The target is a DUF3006 domain-containing protein from Bacillaceae.

Target sequence: MLFNDKPCGNYTIDRIEGAIAVLLYREDTSKEINLPCTMLPVDAVEGSLLELSLDNQDHVQIKLFLEETESARKSVEALLQKLRG

Starting antibody Fv, with heavy (HC) and light (LC) chains each numbered sequentially: VH: EVKLQESGAELVKPGASVKLSCKASGYTFTDHIMDWVKQRPGQGLEWIGNILPYINALNYNEKFKNKATLTVDTSSSTAYMQLSSLTSDDSAVYYCARLSYEASDGGTKVERFWGQGTSVTVSS VL: DIVMTQSQKFMSTSVGDRVSITCKASQNIKDLLSWYQQKPGKSPKPLIYWASTRNTGVPDRFTGSRSGTDFTLTISNVQSEDLADYFCEQLFRAPHTFGAGTKLELK

All structures here, and every gain, loss or tie, are estimated by computation rather than measured.

## Design 1: HC 58

HC Leu58→Val, in CDR-H2, is predicted to be neutral. The shorter side chain rests against target His59, whereas the starting antibody has no reliable pose for comparison. This contact brings no evident advantage, and the starting antibody remains the parent sequence.

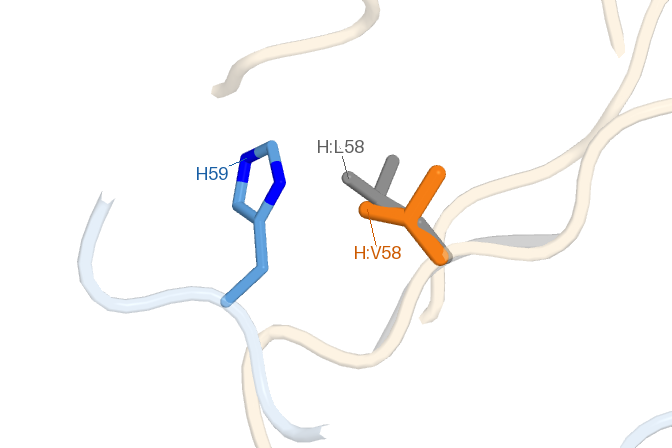
HC Leu58→Val beside target His59, with the old side chain gray, the new one orange and target residues blue. Each close-up shows one of several predicted models, with close polar atoms joined by dashes; only those that persist from model to model count as bonds in the text.

## Design 2: HC 55 and 59

HC Ile55→Val/Asn59→Thr ranks worse and is dropped. Both edits put small, β-branched side chains in CDR-H2. Neither this design nor the parent sequence docks convincingly, so contacts cannot explain the loss.

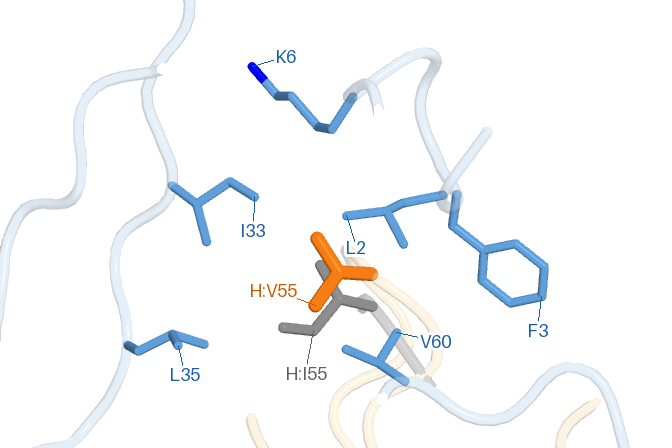
HC Ile55→Val with target Phe3, Ile33, Leu35 and Val60.

## Design 3: HC 54

HC Tyr54→Phe gives a poorer predicted binder and is not kept. The CDR-H2 ring loses its hydroxyl, but with the pose still uncertain, no particular hydrogen bond can be blamed.

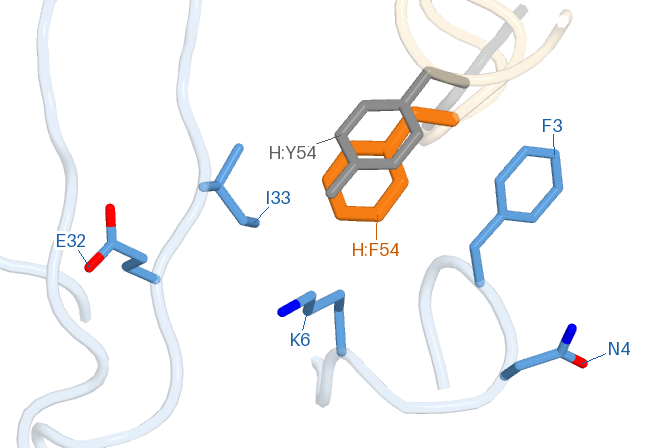
HC Tyr54→Phe near target Phe3, Asn4 and Ile33.

## Design 4: HC 57 and 59

With HC Ala57→Ile/Asn59→Met, the antibody is expected to be a much stronger binder, and this becomes the parent sequence. A defined pose emerges. In CDR-H2, HC Ile57 nestles against target Leu35, Met39, Val60 and Ile62, while HC Met59 also meets target Met39. Replacing a methyl group and a polar amide with larger nonpolar side chains plausibly buries this hydrophobic patch, although the two contributions cannot be separated.

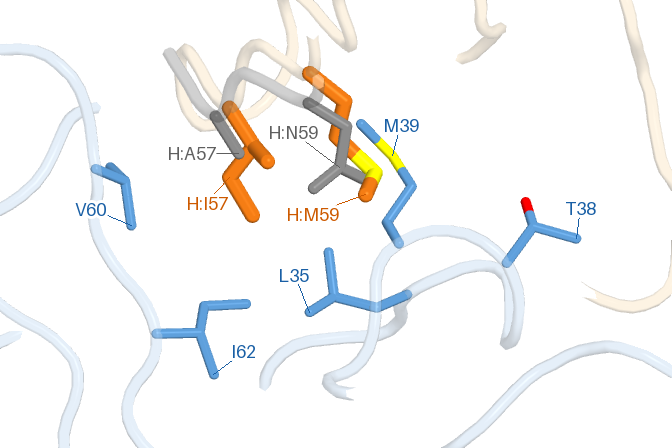
HC Ala57→Ile/Asn59→Met with target Leu35, Met39, Val60 and Ile62.

## Design 5: HC 52 and 56

HC Leu52→Arg/Asn56→Leu is predicted to be strongly deleterious and is discarded. In the parent sequence, HC Leu52 lies against target Met39. HC Asn56 touches target Phe3, hydrogen-bonds to the backbone of target Asp58 and pairs its own backbone with target Val60. After these CDR-H2 edits, no dependable pose remains. A charge beside methionine and the loss of a hydrogen-bonding amide could each be costly.

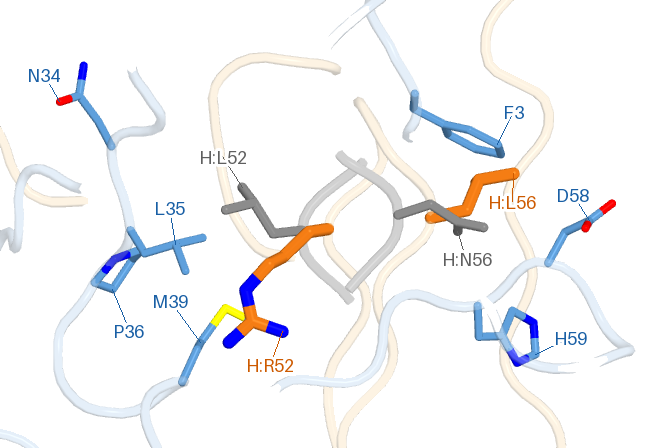
HC Leu52→Arg/Asn56→Leu laid onto the parent sequence's pose, with target Phe3, Met39 and Asp58.

## Design 6: LC 93

LC Arg93→Phe, in CDR-L3, is inferior by the score and is set aside. Arginine packs against target Val42, while phenylalanine only grazes target Thr38 and Val42. The long, flexible chain may follow this surface better than a rigid ring. A new hydrogen bond from HC Tyr54 to the backbone of target Asn34 does not compensate.

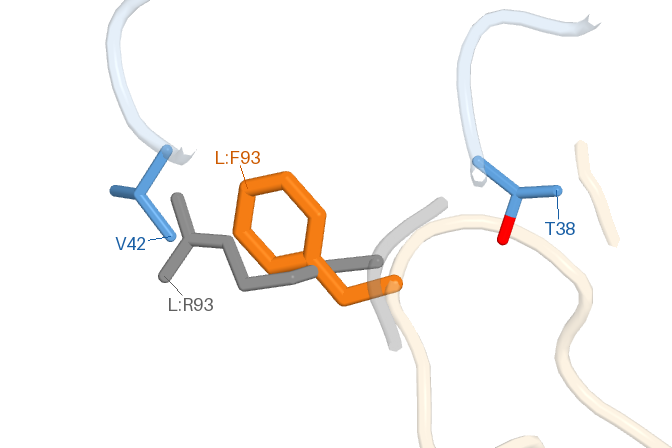
LC Arg93→Phe with target Thr38 and Val42.

## Design 7: HC 52 and 54

HC Leu52→Lys/Tyr54→Ile ranks far worse, so the parent sequence stands. The pose becomes uncertain, leaving no assurance of HC 52 packing on target Met39 or of the HC 54 backbone bonding to target Asn4. Two designs with a positive charge at HC 52 have now lost their pose, suggesting a preference for nonpolar contact there, though each carries a second edit.

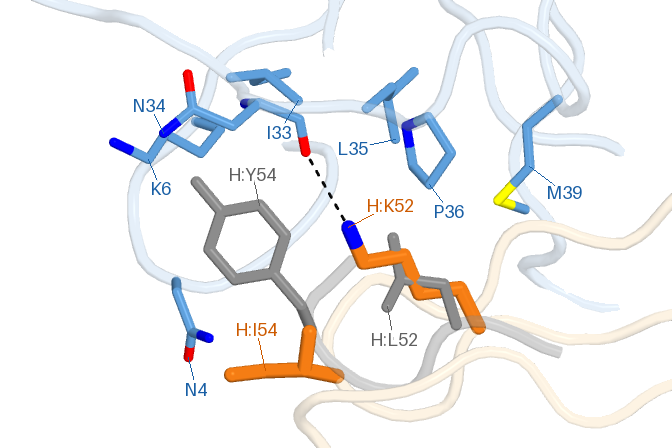
HC Leu52→Lys/Tyr54→Ile with target Asn4, Leu35, Pro36 and Met39.

## Design 8: HC 52

HC Leu52→Tyr yields a better predicted binder and is carried forward. Where leucine reaches only target Met39, tyrosine also covers target Leu35 and Pro36, and nearby HC Tyr54 gains packing against target Asn4. Aromatic faces sit well against proline rings and methionine side chains, which probably accounts for the gain.

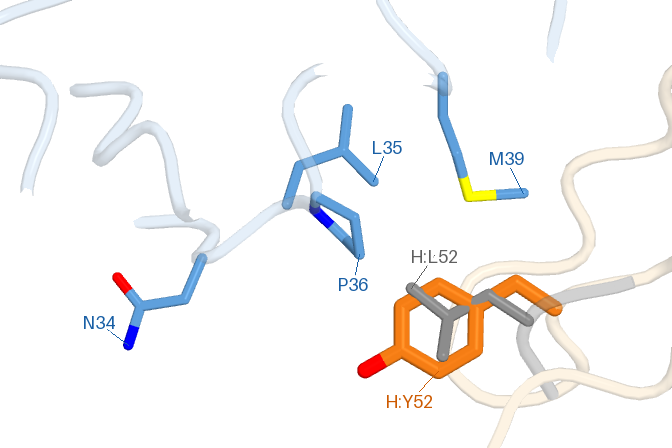
HC Leu52→Tyr with target Leu35, Pro36 and Met39.

## Design 9: HC 33 and 101

The pair HC Ile33→Val/Tyr101→Phe is expected to make a weaker binder and is not adopted. In CDR-H1, the shortened HC 33 keeps target Pro36 but loses Met39. In CDR-H3, phenylalanine retains tyrosine's contacts with target Ala19, Ile20 and Pro36. HC Tyr52 gains a hydrogen bond to the backbone of target Asn34. Either the thinner packing or the missing hydroxyl could underlie the decline.

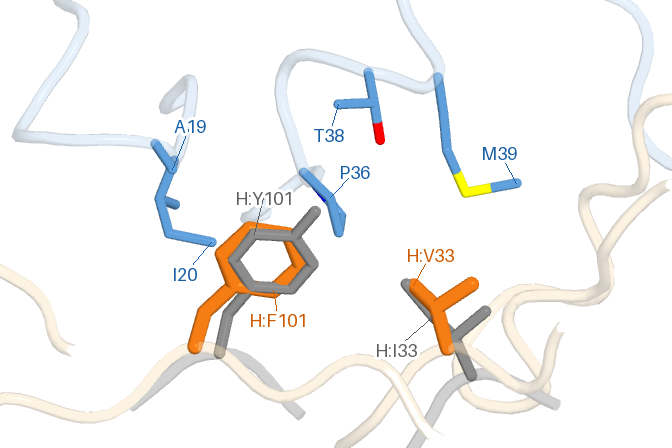
HC Ile33→Val/Tyr101→Phe with target Ala19, Ile20, Pro36 and Met39.

## Design 10: HC 52 and LC 32

HC Tyr52→Trp/LC Leu32→Trp ranks worse, and neither edit is retained. HC Trp52 covers the same target residues as tyrosine. In CDR-L1, LC Trp32 turns a faint contact with target Ala19 into packing on Ala19, Cys37 and Thr38. However, LC Trp50 loses target Gly18, and HC Ile57 trades target Leu35 for Ile62. The added bulk may displace neighbors that already fit.

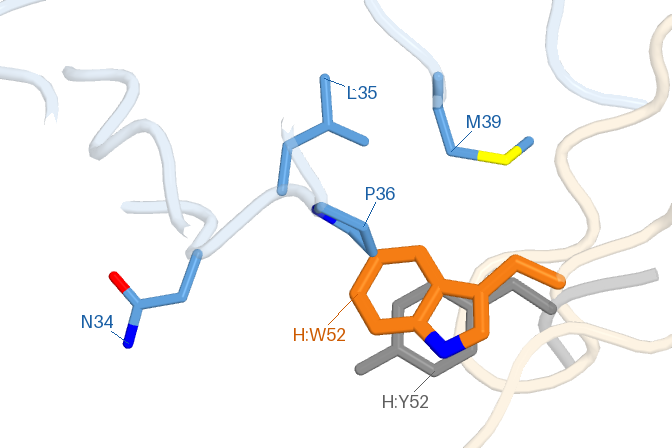
HC Tyr52→Trp with target Leu35, Pro36 and Met39.

## Design 11: HC 52 and LC 93

A much weaker binder is expected from HC Tyr52→Ala/LC Arg93→Phe, which is rejected. The edits remove the ring covering target Leu35, Pro36 and Met39 and the arginine lying on target Val42, and the pose is no longer credible. The LC edit alone cost less in an earlier parent sequence, so truncating HC 52 probably adds to the damage.

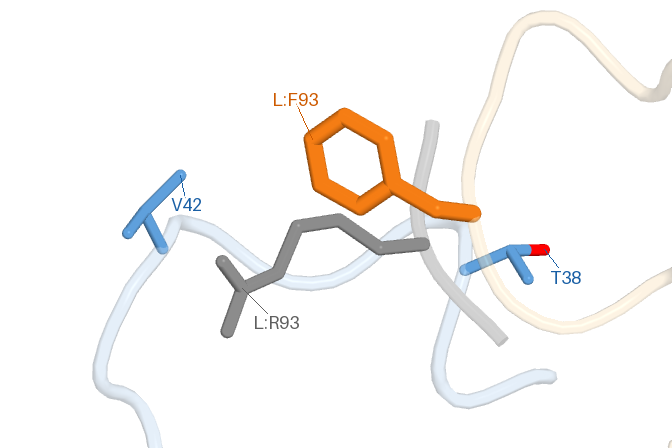
LC Arg93→Phe with target Thr38 and Val42.

## Design 12: HC 57

HC Ile57→Phe is predicted to be deleterious, and isoleucine stays. The ring keeps target Met39 and Val60 but exchanges Leu35 for Ile62. LC Ala94 and LC His96 gain hydrogen bonds to target Thr38, without offsetting the loss. The hydrophobic patch seems sensitive to shape, favoring a branched aliphatic chain over a flat ring.

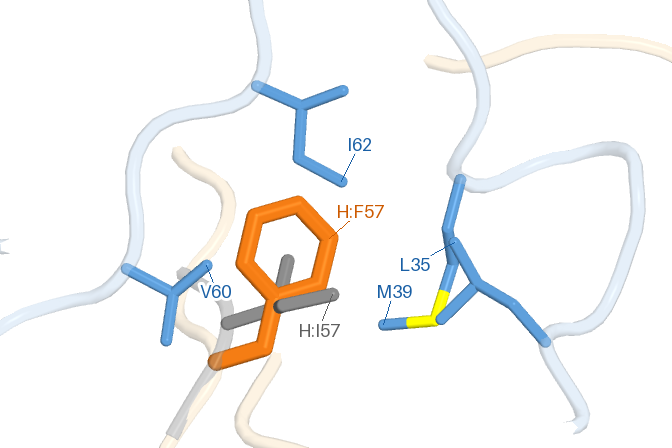
HC Ile57→Phe with target Leu35, Met39, Val60 and Ile62.

## Design 13: HC 102

HC Glu102→Ser, in CDR-H3, is superior by the score and becomes the parent sequence. Glutamate has no persistent target contact, and serine merely brushes target Ile20, so the effect appears indirect. HC Gly106 gains a backbone pairing with target Gly18, and HC Tyr101 reaches target Thr38. HC Tyr54 now bonds to target Asn4 through its side chain instead of its backbone, while HC Tyr52 and HC Ile57 lose target Leu35. Removing the charge may let CDR-H3 settle against this acidic target.

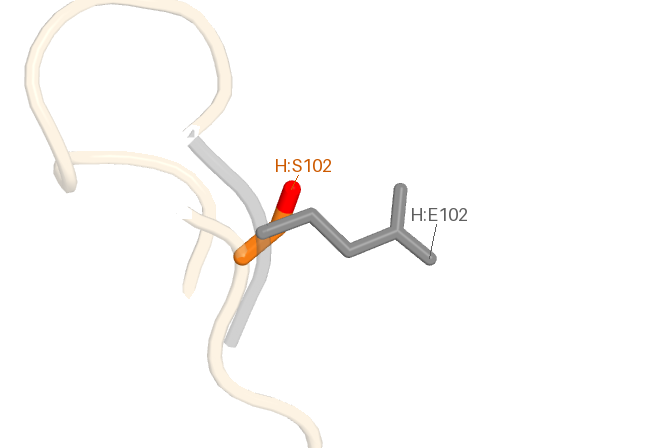
HC Glu102→Ser, with no target residue close enough to be drawn.

## Design 14: LC 92

LC Phe92→Tyr ranks about level with the parent sequence and is not taken up. Either CDR-L3 ring only skims target Cys37 and Thr38, and the added hydroxyl finds no partner on the target.

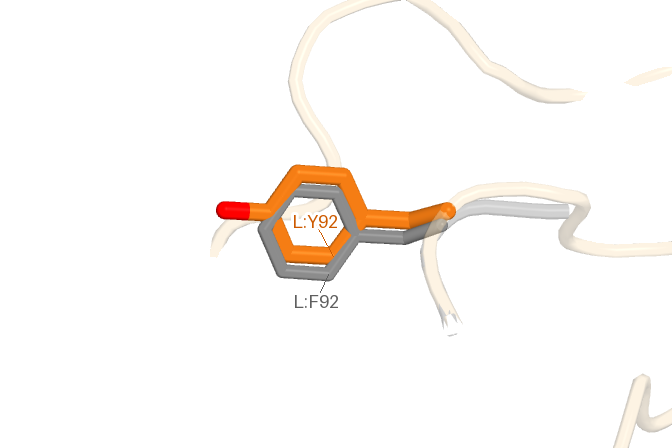
LC Phe92→Tyr, with no target residue near enough to show.

## Design 15: HC 107 and LC 92

HC Gly107→Phe/LC Phe92→Pro is a poorer predicted binder and is abandoned. In CDR-H3, HC Phe107 preserves the backbone pairing with target Ala19 and adds packing on target Glu17 and Ile20. LC 92 remains marginal. Elsewhere, HC Ile55 gains target Leu2 and Lys6, and HC Tyr54 reverts to a backbone bond with target Asn4. HC Tyr101 loses target Thr38, and LC Trp50 loses target Ala19. Giving up glycine or introducing proline may constrain the loops unfavorably.

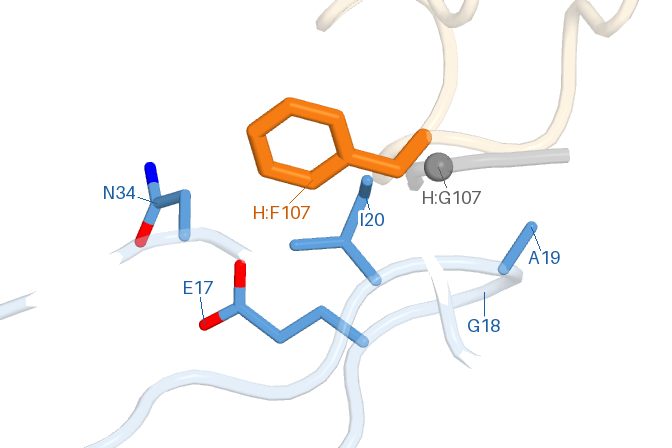
HC Gly107→Phe with target Glu17, Gly18, Ala19 and Ile20.

## Design 16: HC 57

HC Ile57→Val is inferior by the score and is left behind. Valine keeps target Met39 and Val60 and adds Ile62, while HC Tyr101 gains target Ile20, so the contacts alone do not explain the result. With phenylalanine also ranking worse, isoleucine may offer the best match of volume and shape.

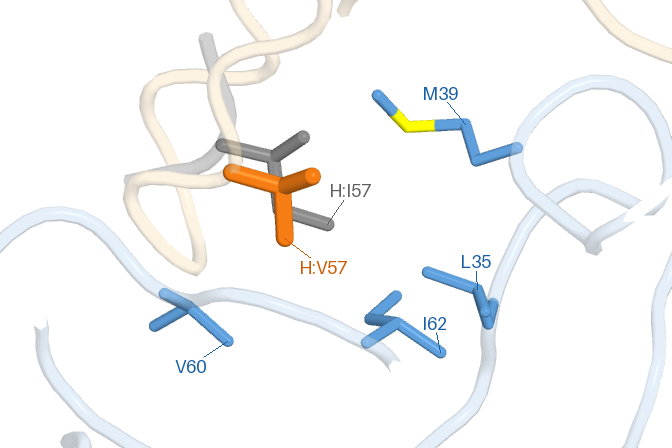
HC Ile57→Val with target Leu35, Met39, Val60 and Ile62.

## Design 17: HC 33

On its own, HC Ile33→Val is predicted to be neutral, leaving the parent sequence unchanged. Valine holds target Met39 but releases Pro36. HC Tyr52 and HC Tyr101 regain target Leu35 and Ile20, respectively, while HC Tyr101 loses target Thr38 and LC Arg93 loses a hydrogen bond to the backbone of target Cys37. The tie points toward HC Tyr101→Phe as the costlier edit in design 9, though the parent sequences differ.

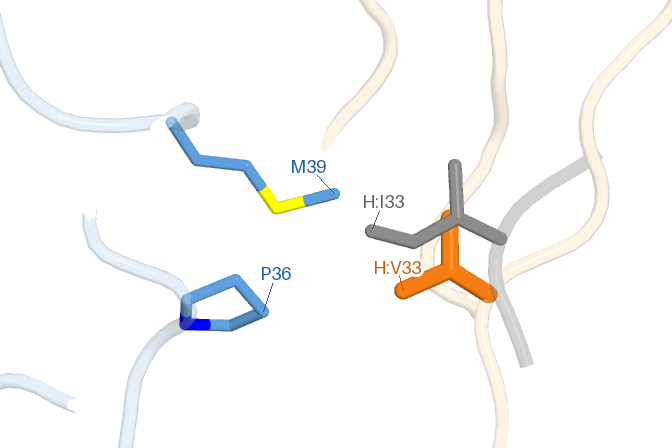
HC Ile33→Val with target Pro36 and Met39.

## The resulting antibody

Design 13 is the best overall. It carries HC Leu52→Tyr/Ala57→Ile/Asn59→Met/Glu102→Ser, has a confidently modelled interface and is expected to be a much stronger binder than the starting antibody.

Final sequence: VH: EVKLQESGAELVKPGASVKLSCKASGYTFTDHIMDWVKQRPGQGLEWIGNIYPYINILMYNEKFKNKATLTVDTSSSTAYMQLSSLTSDDSAVYYCARLSYSASDGGTKVERFWGQGTSVTVSS VL: DIVMTQSQKFMSTSVGDRVSITCKASQNIKDLLSWYQQKPGKSPKPLIYWASTRNTGVPDRFTGSRSGTDFTLTISNVQSEDLADYFCEQLFRAPHTFGAGTKLELK

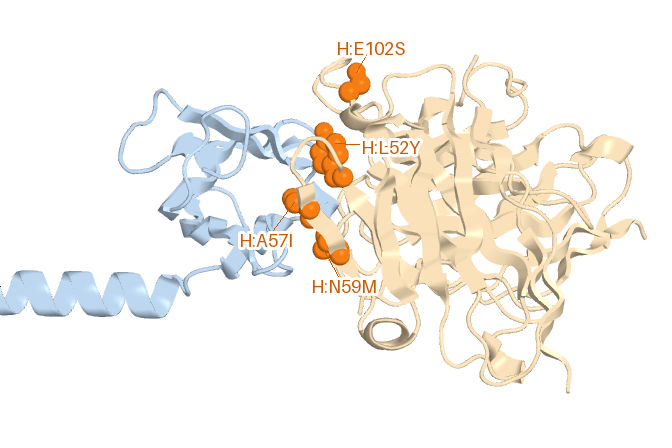
The final complex, with the target pale blue, the binder pale orange and side chains differing from the start as orange spheres.

The predictions favor a nonpolar cluster around target Met39, in a short helix, and the adjoining strand residues Pro36 and Val60. Tyrosine suits HC 52, and isoleucine at HC 57 outranks both valine and phenylalanine. HC Met59 completes the cluster, together with isoleucine or valine at HC 33.

Polar contacts surround this core in the model. HC Asn56 bonds to the backbone of target Asp58 and Val60, and HC Tyr54 to target Asn4. HC Gly106 and HC Gly107 pair with the target's Gly18–Ala19 loop, beside which HC Tyr101 and LC Trp50 pack. LC Ala94 and LC His96 hold target Thr38, while LC Arg93 bonds to the backbone of target Cys37, Pro41 and Ala44.

The predictions favor keeping these groups, with serine rather than glutamate at HC 102. They argue against phenylalanine at LC 93 and, less certainly because the edits were paired, against positive charge or truncation at HC 52 and extra aromatic bulk that adds contacts at its neighbors' expense.